# A helical minibinder against a MarR family regulator

The starting design is a helical minibinder of 67 residues that lays its first two helices against a MarR family DNA-binding transcriptional regulator from Actinomycetes.

Target sequence: MTRRSARAETLTRLVNEVFLSNGALLAAGDVLAGEVGLTATQWQVVGFLEDGPVSAAELARRRGLRRQSVQETVNRLLRNGMLTRLDNPADGRAPLLHLTPAARAALSTLGRRQAKWADGVASGIAPDDLAATLRTLRALRERLADGVAE

Starting binder sequence: SVSEDDLEYLGNVIRAFARMERERGGTLEDAFKQFLELVKHYFPGKSDAEVRRIATAVFLKYIRENL

Predicted starting complex, target first:
């Protein structure tokens, strides 16, 4: 009952590597974002707003994030001068959030630093391995979305 | 001065406001009024004339792209 096929065992090891890699990537994000006075979570929220103003509730919904966690992050970004509020003519109870020039400058700096970081990390990994890994992770997401594992 | 990154962001903003107004039965003029208010807050040290000039330039570009 607990023995897996060789392919299933390899998939199980891959899944564990995904979780470990996620943790390492989040830690790296905090280091990079810290250079402009942000956390990785704050960086993520600011980045989501590049497409234009949305309410905090709508941001949480679109990104699959918890409403309370998004609101706490938004409140800190409002205090830090990275976001401001604007009246929402469609719903007066849900102010729109939008980026300040300071947030745009921070995103530009982080984009450049992330690019250098990515070049450094990628230089130690064969390009074919990166491409194969990307294809495999995409296939995994698609299989799970199709309900194959039900 | 106004950077290309600022203009790109403001372009995204007017596009979003135009979409929002279209969905609720509003007008493109209503979208521009809201956009102008945002640009004023985005550049708090600029005069009303400068703000209006920037907002108008971004809006006219949006109009040309969406005819």
């Amino acid at each position: 009952m607990t023995r897996r096929s060789a392919r299933a065992e390899t998939l199980t090891r891959l899944v564990n590597e995904v979780f470990l890699s996620n943790g390492a990537l989040l830690a790296a994000g905090d280091v990079l974002a810290g250079e402009v006075g942000l956390t990785a979570t704050q960086w993520q929220v600011v980045g989501f707003l590049e497409d234009g103003p949305v309410s905090a509730a709508e941001l949480a919904r679109r990104r699959g994030l918890r409403r309370q966690s998004v609101q706490e992050t938004v409140n800190r970004l409002l205090r830090n001068g990275m976001l401001t509020r604007l009246d929402n003519p469609a719903d007066g109870r849900a102010p729109l959030l939008h980026l300040t020039p300071a947030a745009r400058a921070a995103l530009s700096t982080l984009g450049r630093r992330q690019a250098k970081w990515a070049d450094g990390v990628a230089s130690g990994i064969a390009p074919d391995d990166l491409a194969a890994t990307l294809r495999t992770l995409r296939a995994l997401r698609e299989r799970l979305a199709d309900g194959v594992a039900e | 001065s106004v950077s290309e990154d600022d203009l790109e962001y403001l372009g995204n903003v007017i596009r979003a406001f135009a979409r929002m107004e279209r969905e609720r039965g509003g007008t493109l003029e209503d979208a521009f009024k809201q956009f102008l208010e945002l640009v004023k807050h985005y550049f708090p040290g600029k005069s009303d004339a400068e703000v209006r000039r920037i907002a108008t330039a971004v809006f006219l570009k949006y109009i040309r792209e969406n005819l």

Binder helix 1 runs from target Arg104, past Glu50 and Pro53, to the target loop carrying Pro89 and Ala90. Helix 2 lies alongside it, over the target strands that hold Leu86 and His98. All structures and binding effects here are computed predictions, not measurements. Each variant makes one substitution in the binder and is compared with the running best.

## Along the two binding helices

Q: Would you expect Y9I, in helix 1, to destabilise the binder–target complex?

A: Yes, the complex is predicted to be greatly destabilised. Binder Tyr9 rests against target Glu50, Leu99 and Arg104 and hydrogen-bonds to the Leu99 backbone. With isoleucine, the binder cannot be placed reliably on the target, probably because the shorter side chain supplies neither the broad ring nor the hydroxyl. Tyr9 stays.

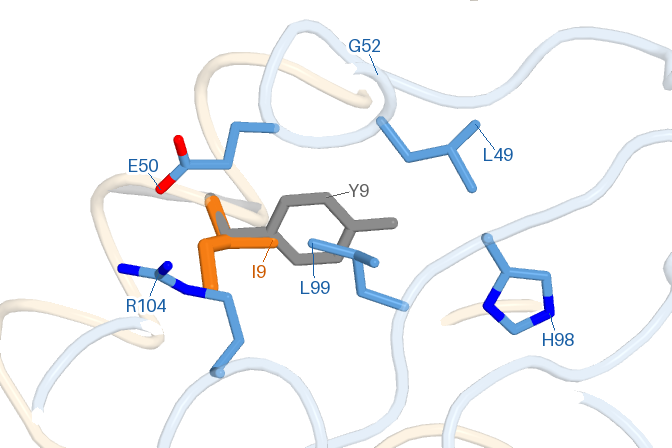
Y9I laid onto the earlier pose, with the old side chain in gray, the new one in orange and target residues, including Glu50, Leu99 and Arg104, in blue. Throughout, dashed lines are the polar contacts of just the one model drawn; the text follows the consensus of the predictions, so the two can differ.

Q: Weaker or stronger in prediction: the binder with E37R, in helix 2?

A: Stronger, as modelled, and E37R joins the running best. Binder Glu37 lies against target Leu86, whereas arginine only grazes it. The contacts do not explain the gain, though the change from negative to positive charge may contribute.

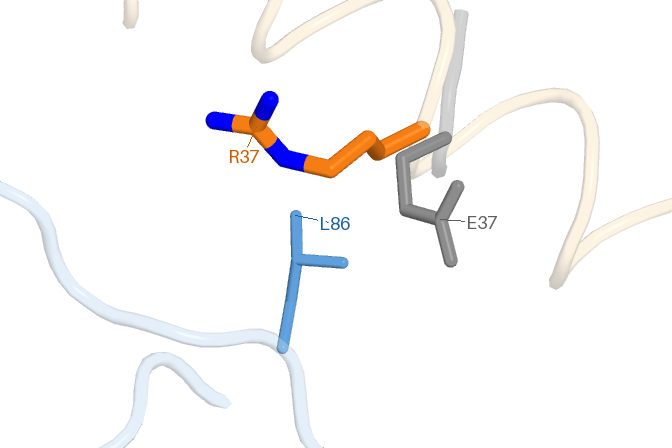
E37R beside target Leu86.

Q: Is the M20E variant, altered in helix 1, expected to bind the target worse?

A: Yes, it is predicted to bind worse. Binder Met20 leans on target Leu96, but glutamate finds no lasting partner, and binder Gln34 also loses its packing against target Leu86. A carboxylate is probably a poor substitute for a flexible, nonpolar chain beside these leucines. Met20 is retained.

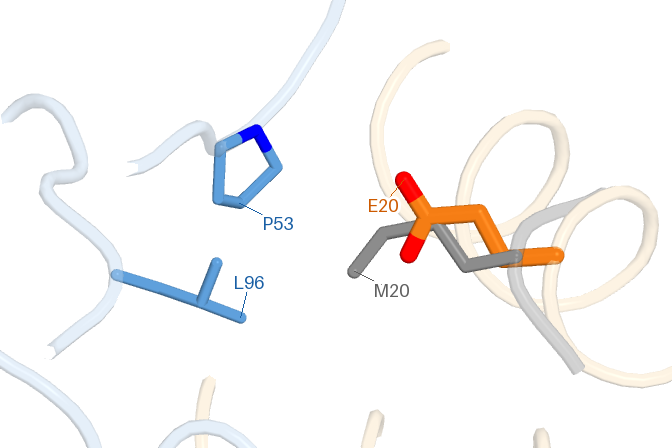
M20E with target Pro53 and Leu96.

Q: Would you expect Q34E, in helix 2, to destabilise the complex?

A: Yes, the modelled complex is likely destabilised. Binder Gln34 touches target Leu86 and hydrogen-bonds to the backbone of target Asp87, while the variant has no dependable binding position. Glutamate has nearly the same shape but adds a charge and lacks the amide's hydrogen-bond donor, either of which could be responsible. Gln34 stays.

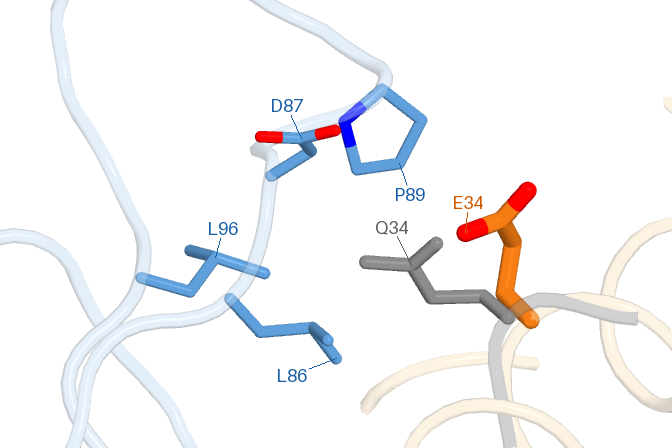
Q34E near target Leu86, Asp87 and Pro89.

Q: Is predicted binding weaker or stronger with R24N, in helix 1?

A: Weaker. Binder Arg24 stretches across Pro89 and Ala90 in the target loop, while asparagine only brushes Ala90. The shorter side chain seems unable to span the gap, and the running best keeps Arg24.

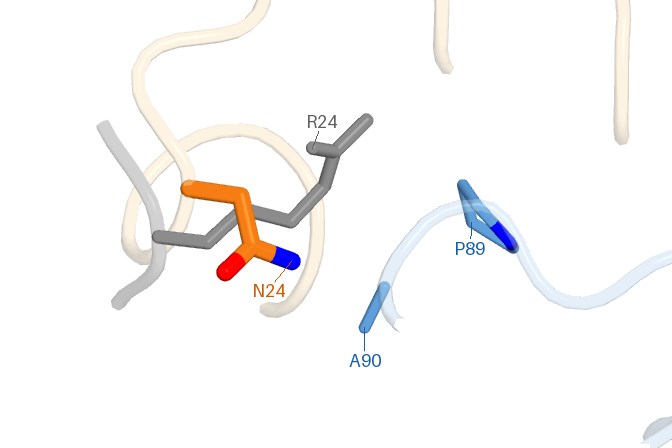
R24N beside target Pro89 and Ala90.

## Behind the interface and along its rim

Q: Is the A57P variant, altered in helix 3, expected to bind worse?

A: No, it is predicted to bind better, and A57P is carried forward with E37R. Neither alanine nor proline makes a lasting target contact here. Elsewhere, binder Leu38 gains packing against target Pro53, binder His41 hydrogen-bonds to the backbone of target Arg85, and the backbone of binder Asp5 bonds to target Arg104. Proline often bends or breaks a helix, so it may act indirectly by shifting how the binding helices sit.

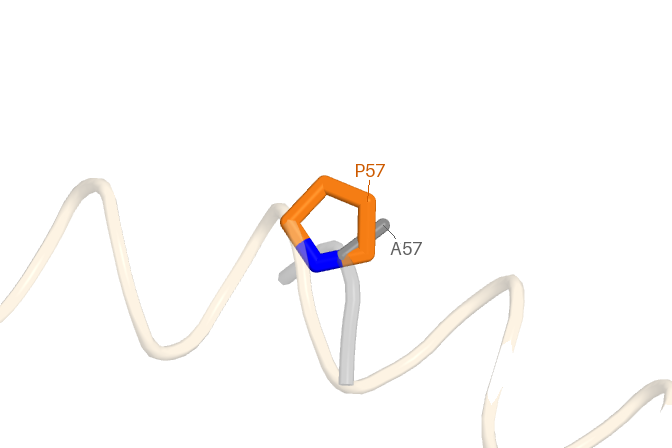
A57P, with no target residue close enough to be drawn.

Q: Would you expect A16W, in helix 1, to destabilise the complex?

A: Yes, the complex is predicted to be less stable. Binder Ala16 only skims target Asp51, Gly52 and Pro53. Tryptophan covers target Gly52, Pro53 and Leu96 and hydrogen-bonds to the Pro53 backbone, while binder Met20 reaches target Pro89. Binder Gln34, however, loses its bond to the backbone of target Asp87 as binder Arg37 gains one. Accommodating the large ring may cost more than its contacts return. Ala16 stays.

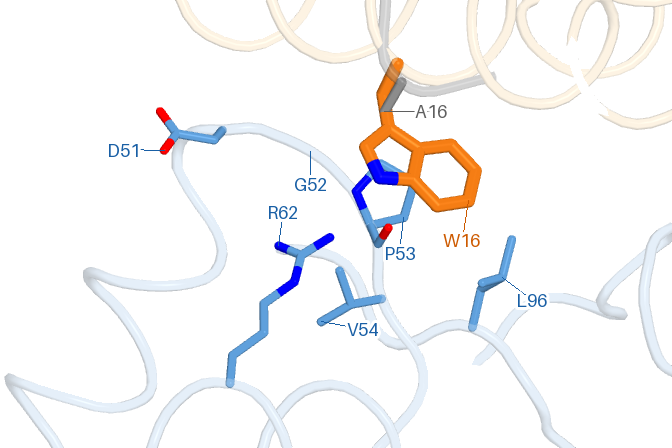
A16W among target Asp51, Gly52, Pro53 and Leu96.

## Helix 2 and the target strands

Q: Weaker or stronger, as computed: the binder with H41I, in helix 2?

A: Weaker in prediction, so the substitution is dropped. Binder His41 hydrogen-bonds to the backbone of target Arg85 and touches target Leu86. Isoleucine, whose side chain cannot hydrogen-bond, rests against target His98 instead. Binder Phe17 trades target Leu96 for Leu86, and binder Gln34 and Leu38 lose target Pro89 and Pro53, respectively. Removing the polar link to the strand may let the interface slip.

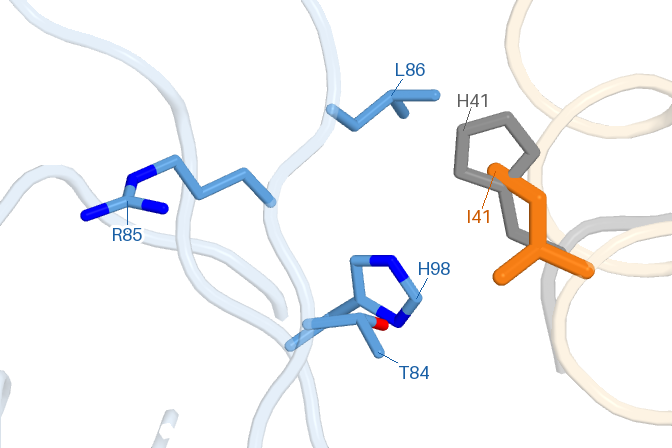
H41I with target Thr84, Arg85, Leu86 and His98.

Q: Is the H41N variant, at the same position, expected to bind worse?

A: No, it is predicted to bind far better, and H41N enters the running best. Asparagine gives up histidine's contact with target Leu86 but keeps the bond to the backbone of target Arg85. It also packs against target His98 and hydrogen-bonds to it. Since isoleucine touches His98 too, the gain probably comes from the compact amide linking both target strands through hydrogen bonds.

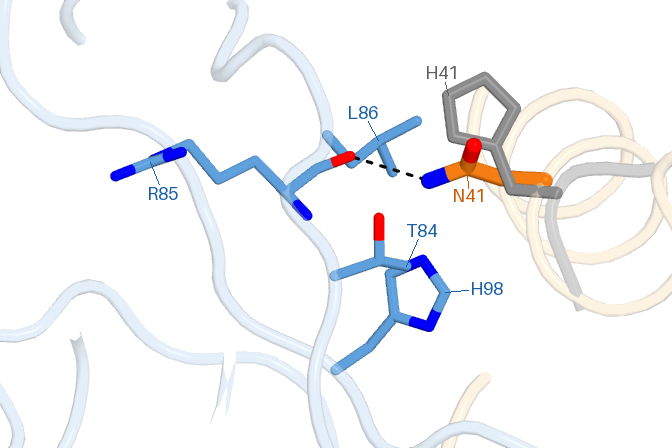
H41N with target Thr84, Arg85, Leu86 and His98.

Q: Would you expect Y42R, next along helix 2, to destabilise the complex?

A: Yes, the predicted loss of stability is large. Binder Tyr42 lies across target Leu99, Thr100 and Pro101, and with arginine no convincing arrangement of the complex emerges. A flexible, charged chain probably cannot replace the flat ring on this patch, and nearby target Arg104 may repel it. Tyr42 is kept.

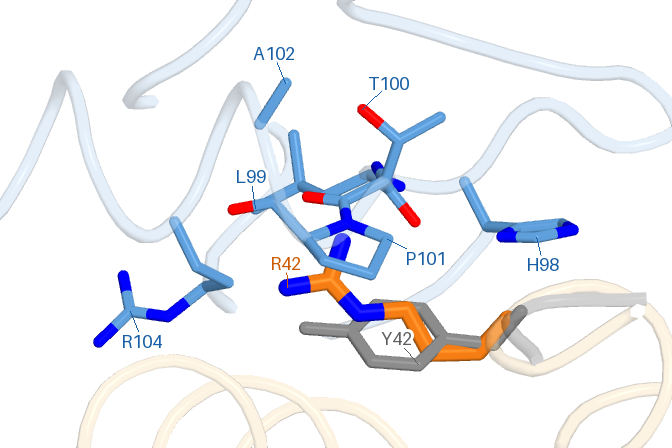
Y42R laid onto the earlier pose, near target Leu99, Thr100, Pro101 and Arg104.

## The surface from target Pro53 to Arg104

Q: Is predicted binding weaker or stronger with A16W, now that the binder carries Asn41?

A: Neither: it is about the same, and Ala16 remains. Tryptophan again replaces alanine's glancing contacts with packing against target Gly52, Pro53 and Leu96 and a bond to the Pro53 backbone. Binder Met20 gains target Pro89, binder Arg37 and Asn41 gain target Leu86, and binder Arg19 no longer sits near the like charge of target Arg62. Against this, binder Gln34 loses both target Leu86 and its bond to target Asp87. Gains and losses appear to cancel this time, suggesting that a substitution's effect depends on the rest of the binder.

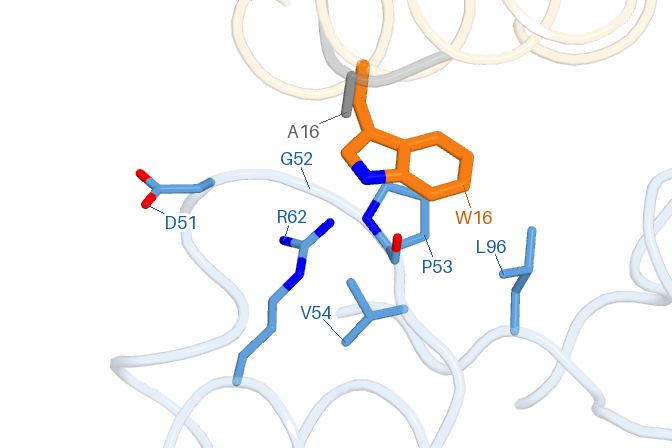
A16W near target Gly52, Pro53, Arg62 and Leu96.

Q: Is the F17T variant, altered in helix 1, expected to bind worse?

A: Yes, it is predicted to bind far worse. Binder Phe17 sits against target Pro53 and Leu96, a nonpolar patch in the middle of the site. With threonine, the binder's placement becomes uncertain, probably because so small a side chain leaves the patch uncovered. Phe17 stays.

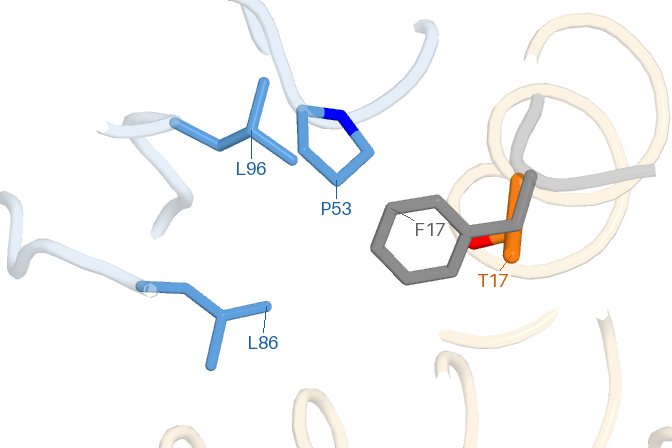
F17T laid onto the earlier pose, with target Pro53, Leu86 and Leu96.

Q: Would you expect D5W, near the start of helix 1, to destabilise the complex?

A: Yes, the modelled complex is likely destabilised. Binder Asp5 forms a salt bridge with target Arg104, bonds to it through its own backbone, and hydrogen-bonds to target Ser108. Tryptophan keeps hydrogen bonds to both and packs against them, and binder Phe43 gains target Pro101, but the salt bridge disappears. Either the missing charge or the bulky ring at this polar edge could be the cost. Asp5 is retained.

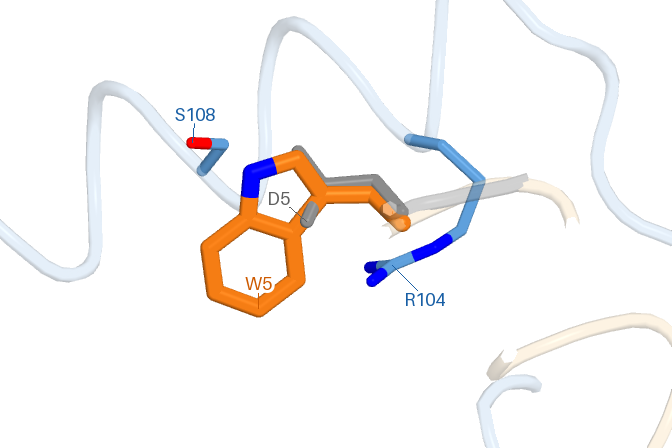
D5W beside target Arg104 and Ser108.

Q: Weaker or stronger in prediction: the binder with F17V, in helix 1?

A: Much weaker, as modelled. Where binder Phe17 covers target Pro53 and Leu96, valine leaves the binder without a reliable fit. Valine is nonpolar yet fares like threonine, which suggests that the position needs the ring's size and reach. Both replacements also branch at the beta carbon, which tends to suit helices poorly. Phe17 is kept.

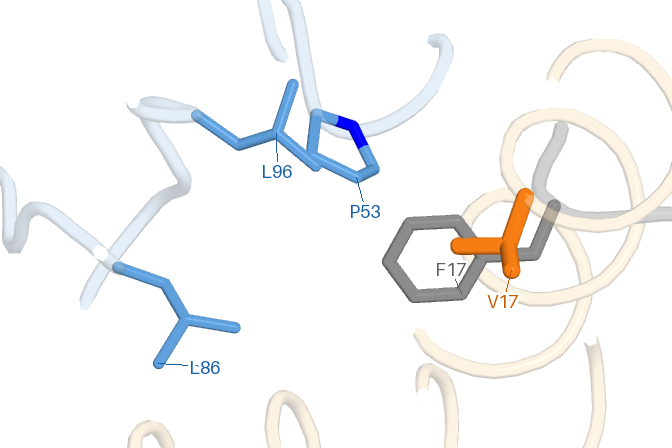
F17V laid onto the earlier pose, with target Pro53, Leu86 and Leu96.

Q: Is the D5A variant, altered in helix 1, expected to bind worse?

A: No, it is predicted to bind about equally, and the running best keeps Asp5. Alanine preserves the backbone bond to target Arg104 but loses the salt bridge and the bond to target Ser108, while binder Phe43 again gains target Pro101. The salt bridge therefore looks dispensable, making bulk the likelier cause of tryptophan's setback.

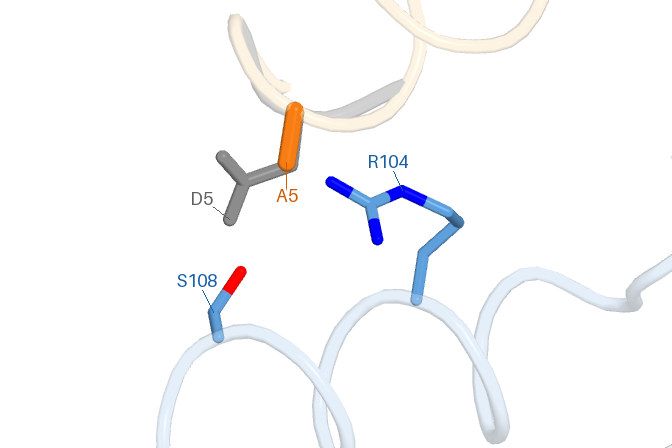
D5A beside target Arg104 and Ser108.

Q: Would you expect G11S, in helix 1, to destabilise the complex?

A: No, computed stability stays about the same. Neither binder Gly11 nor serine keeps in contact with the target, so the small added side chain probably has little to help or disturb. The substitution is not carried forward.

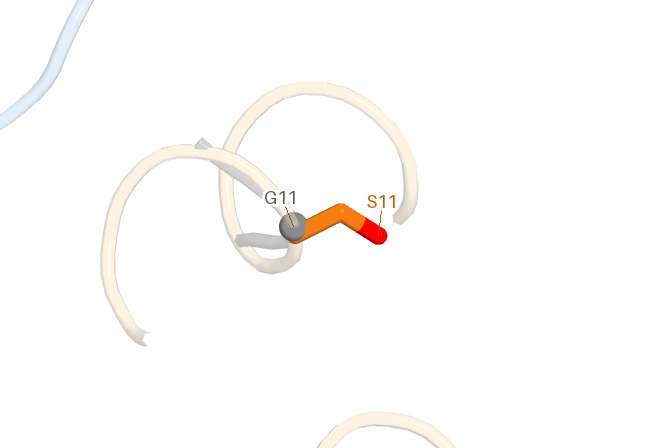
G11S, with no target residue near enough to be shown.

Q: Is predicted binding weaker or stronger with L38I, in helix 2?

A: Much weaker. Binder Leu38 nestles among target Pro53, Leu86 and His98, whereas isoleucine reaches only Leu86. Binder Gln34 loses target Leu86 and its bond to target Asp87, and binder Arg24 loses target Ala90. New contacts from binder Tyr9, Phe17 and Met20 to target His98, Pro89 and Leu96, respectively, do not compensate. Leucine and isoleucine are isomers, so the position of the branch probably decides the fit. Leu38 stays.

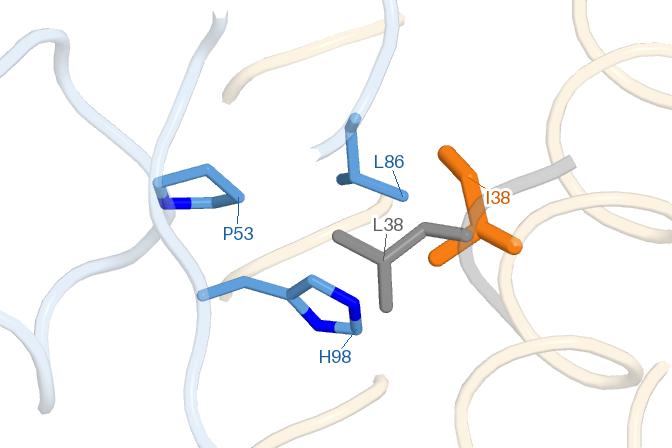
L38I among target Pro53, Leu86 and His98.

## The interface as a whole

The best design overall carries E37R, H41N and A57P. It is predicted to bind far better than the starting design, and its interface is modelled with confidence.

Final binder sequence: SVSEDDLEYLGNVIRAFARMERERGGTLEDAFKQFLRLVKNYFPGKSDAEVRRIATPVFLKYIRENL

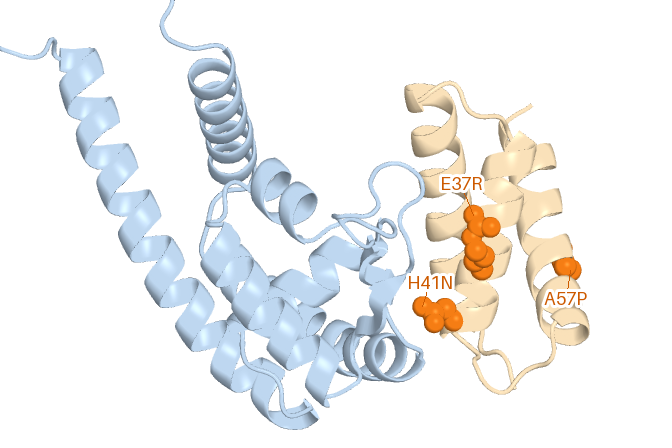
The whole final complex, with the target in pale blue, the binder in pale orange and the side chains from E37R, H41N and A57P as orange spheres.

The predictions favor a closely fitted nonpolar centre, with binder Phe17 over target Pro53 and Leu96, and binder Leu38 among target Pro53, Leu86 and His98. They also favor aromatic rings at binder Tyr9 and Tyr42 around target Leu99, with Tyr9 hydrogen-bonding to its backbone.

Around that centre, the preferred polar groups are neutral amides: binder Gln34 bonding to the backbone of target Asp87, and binder Asn41 linking the backbone of target Arg85 with target His98. On the binder, a long side chain such as arginine suits position 24, and methionine suits position 20. Binder Arg37 and Pro57 are favored for less evident reasons, while positions 5 and 11 tolerate the small replacements tried.

The predictions argue against beta-branched replacements at binder positions 9, 17, 38 and 41, glutamate at 20 or 34, and arginine at 42. Tryptophan at binder position 5 or 16 adds contacts without improving predicted binding, so this target appears to reward matched shape and well-placed hydrogen bonds over added bulk.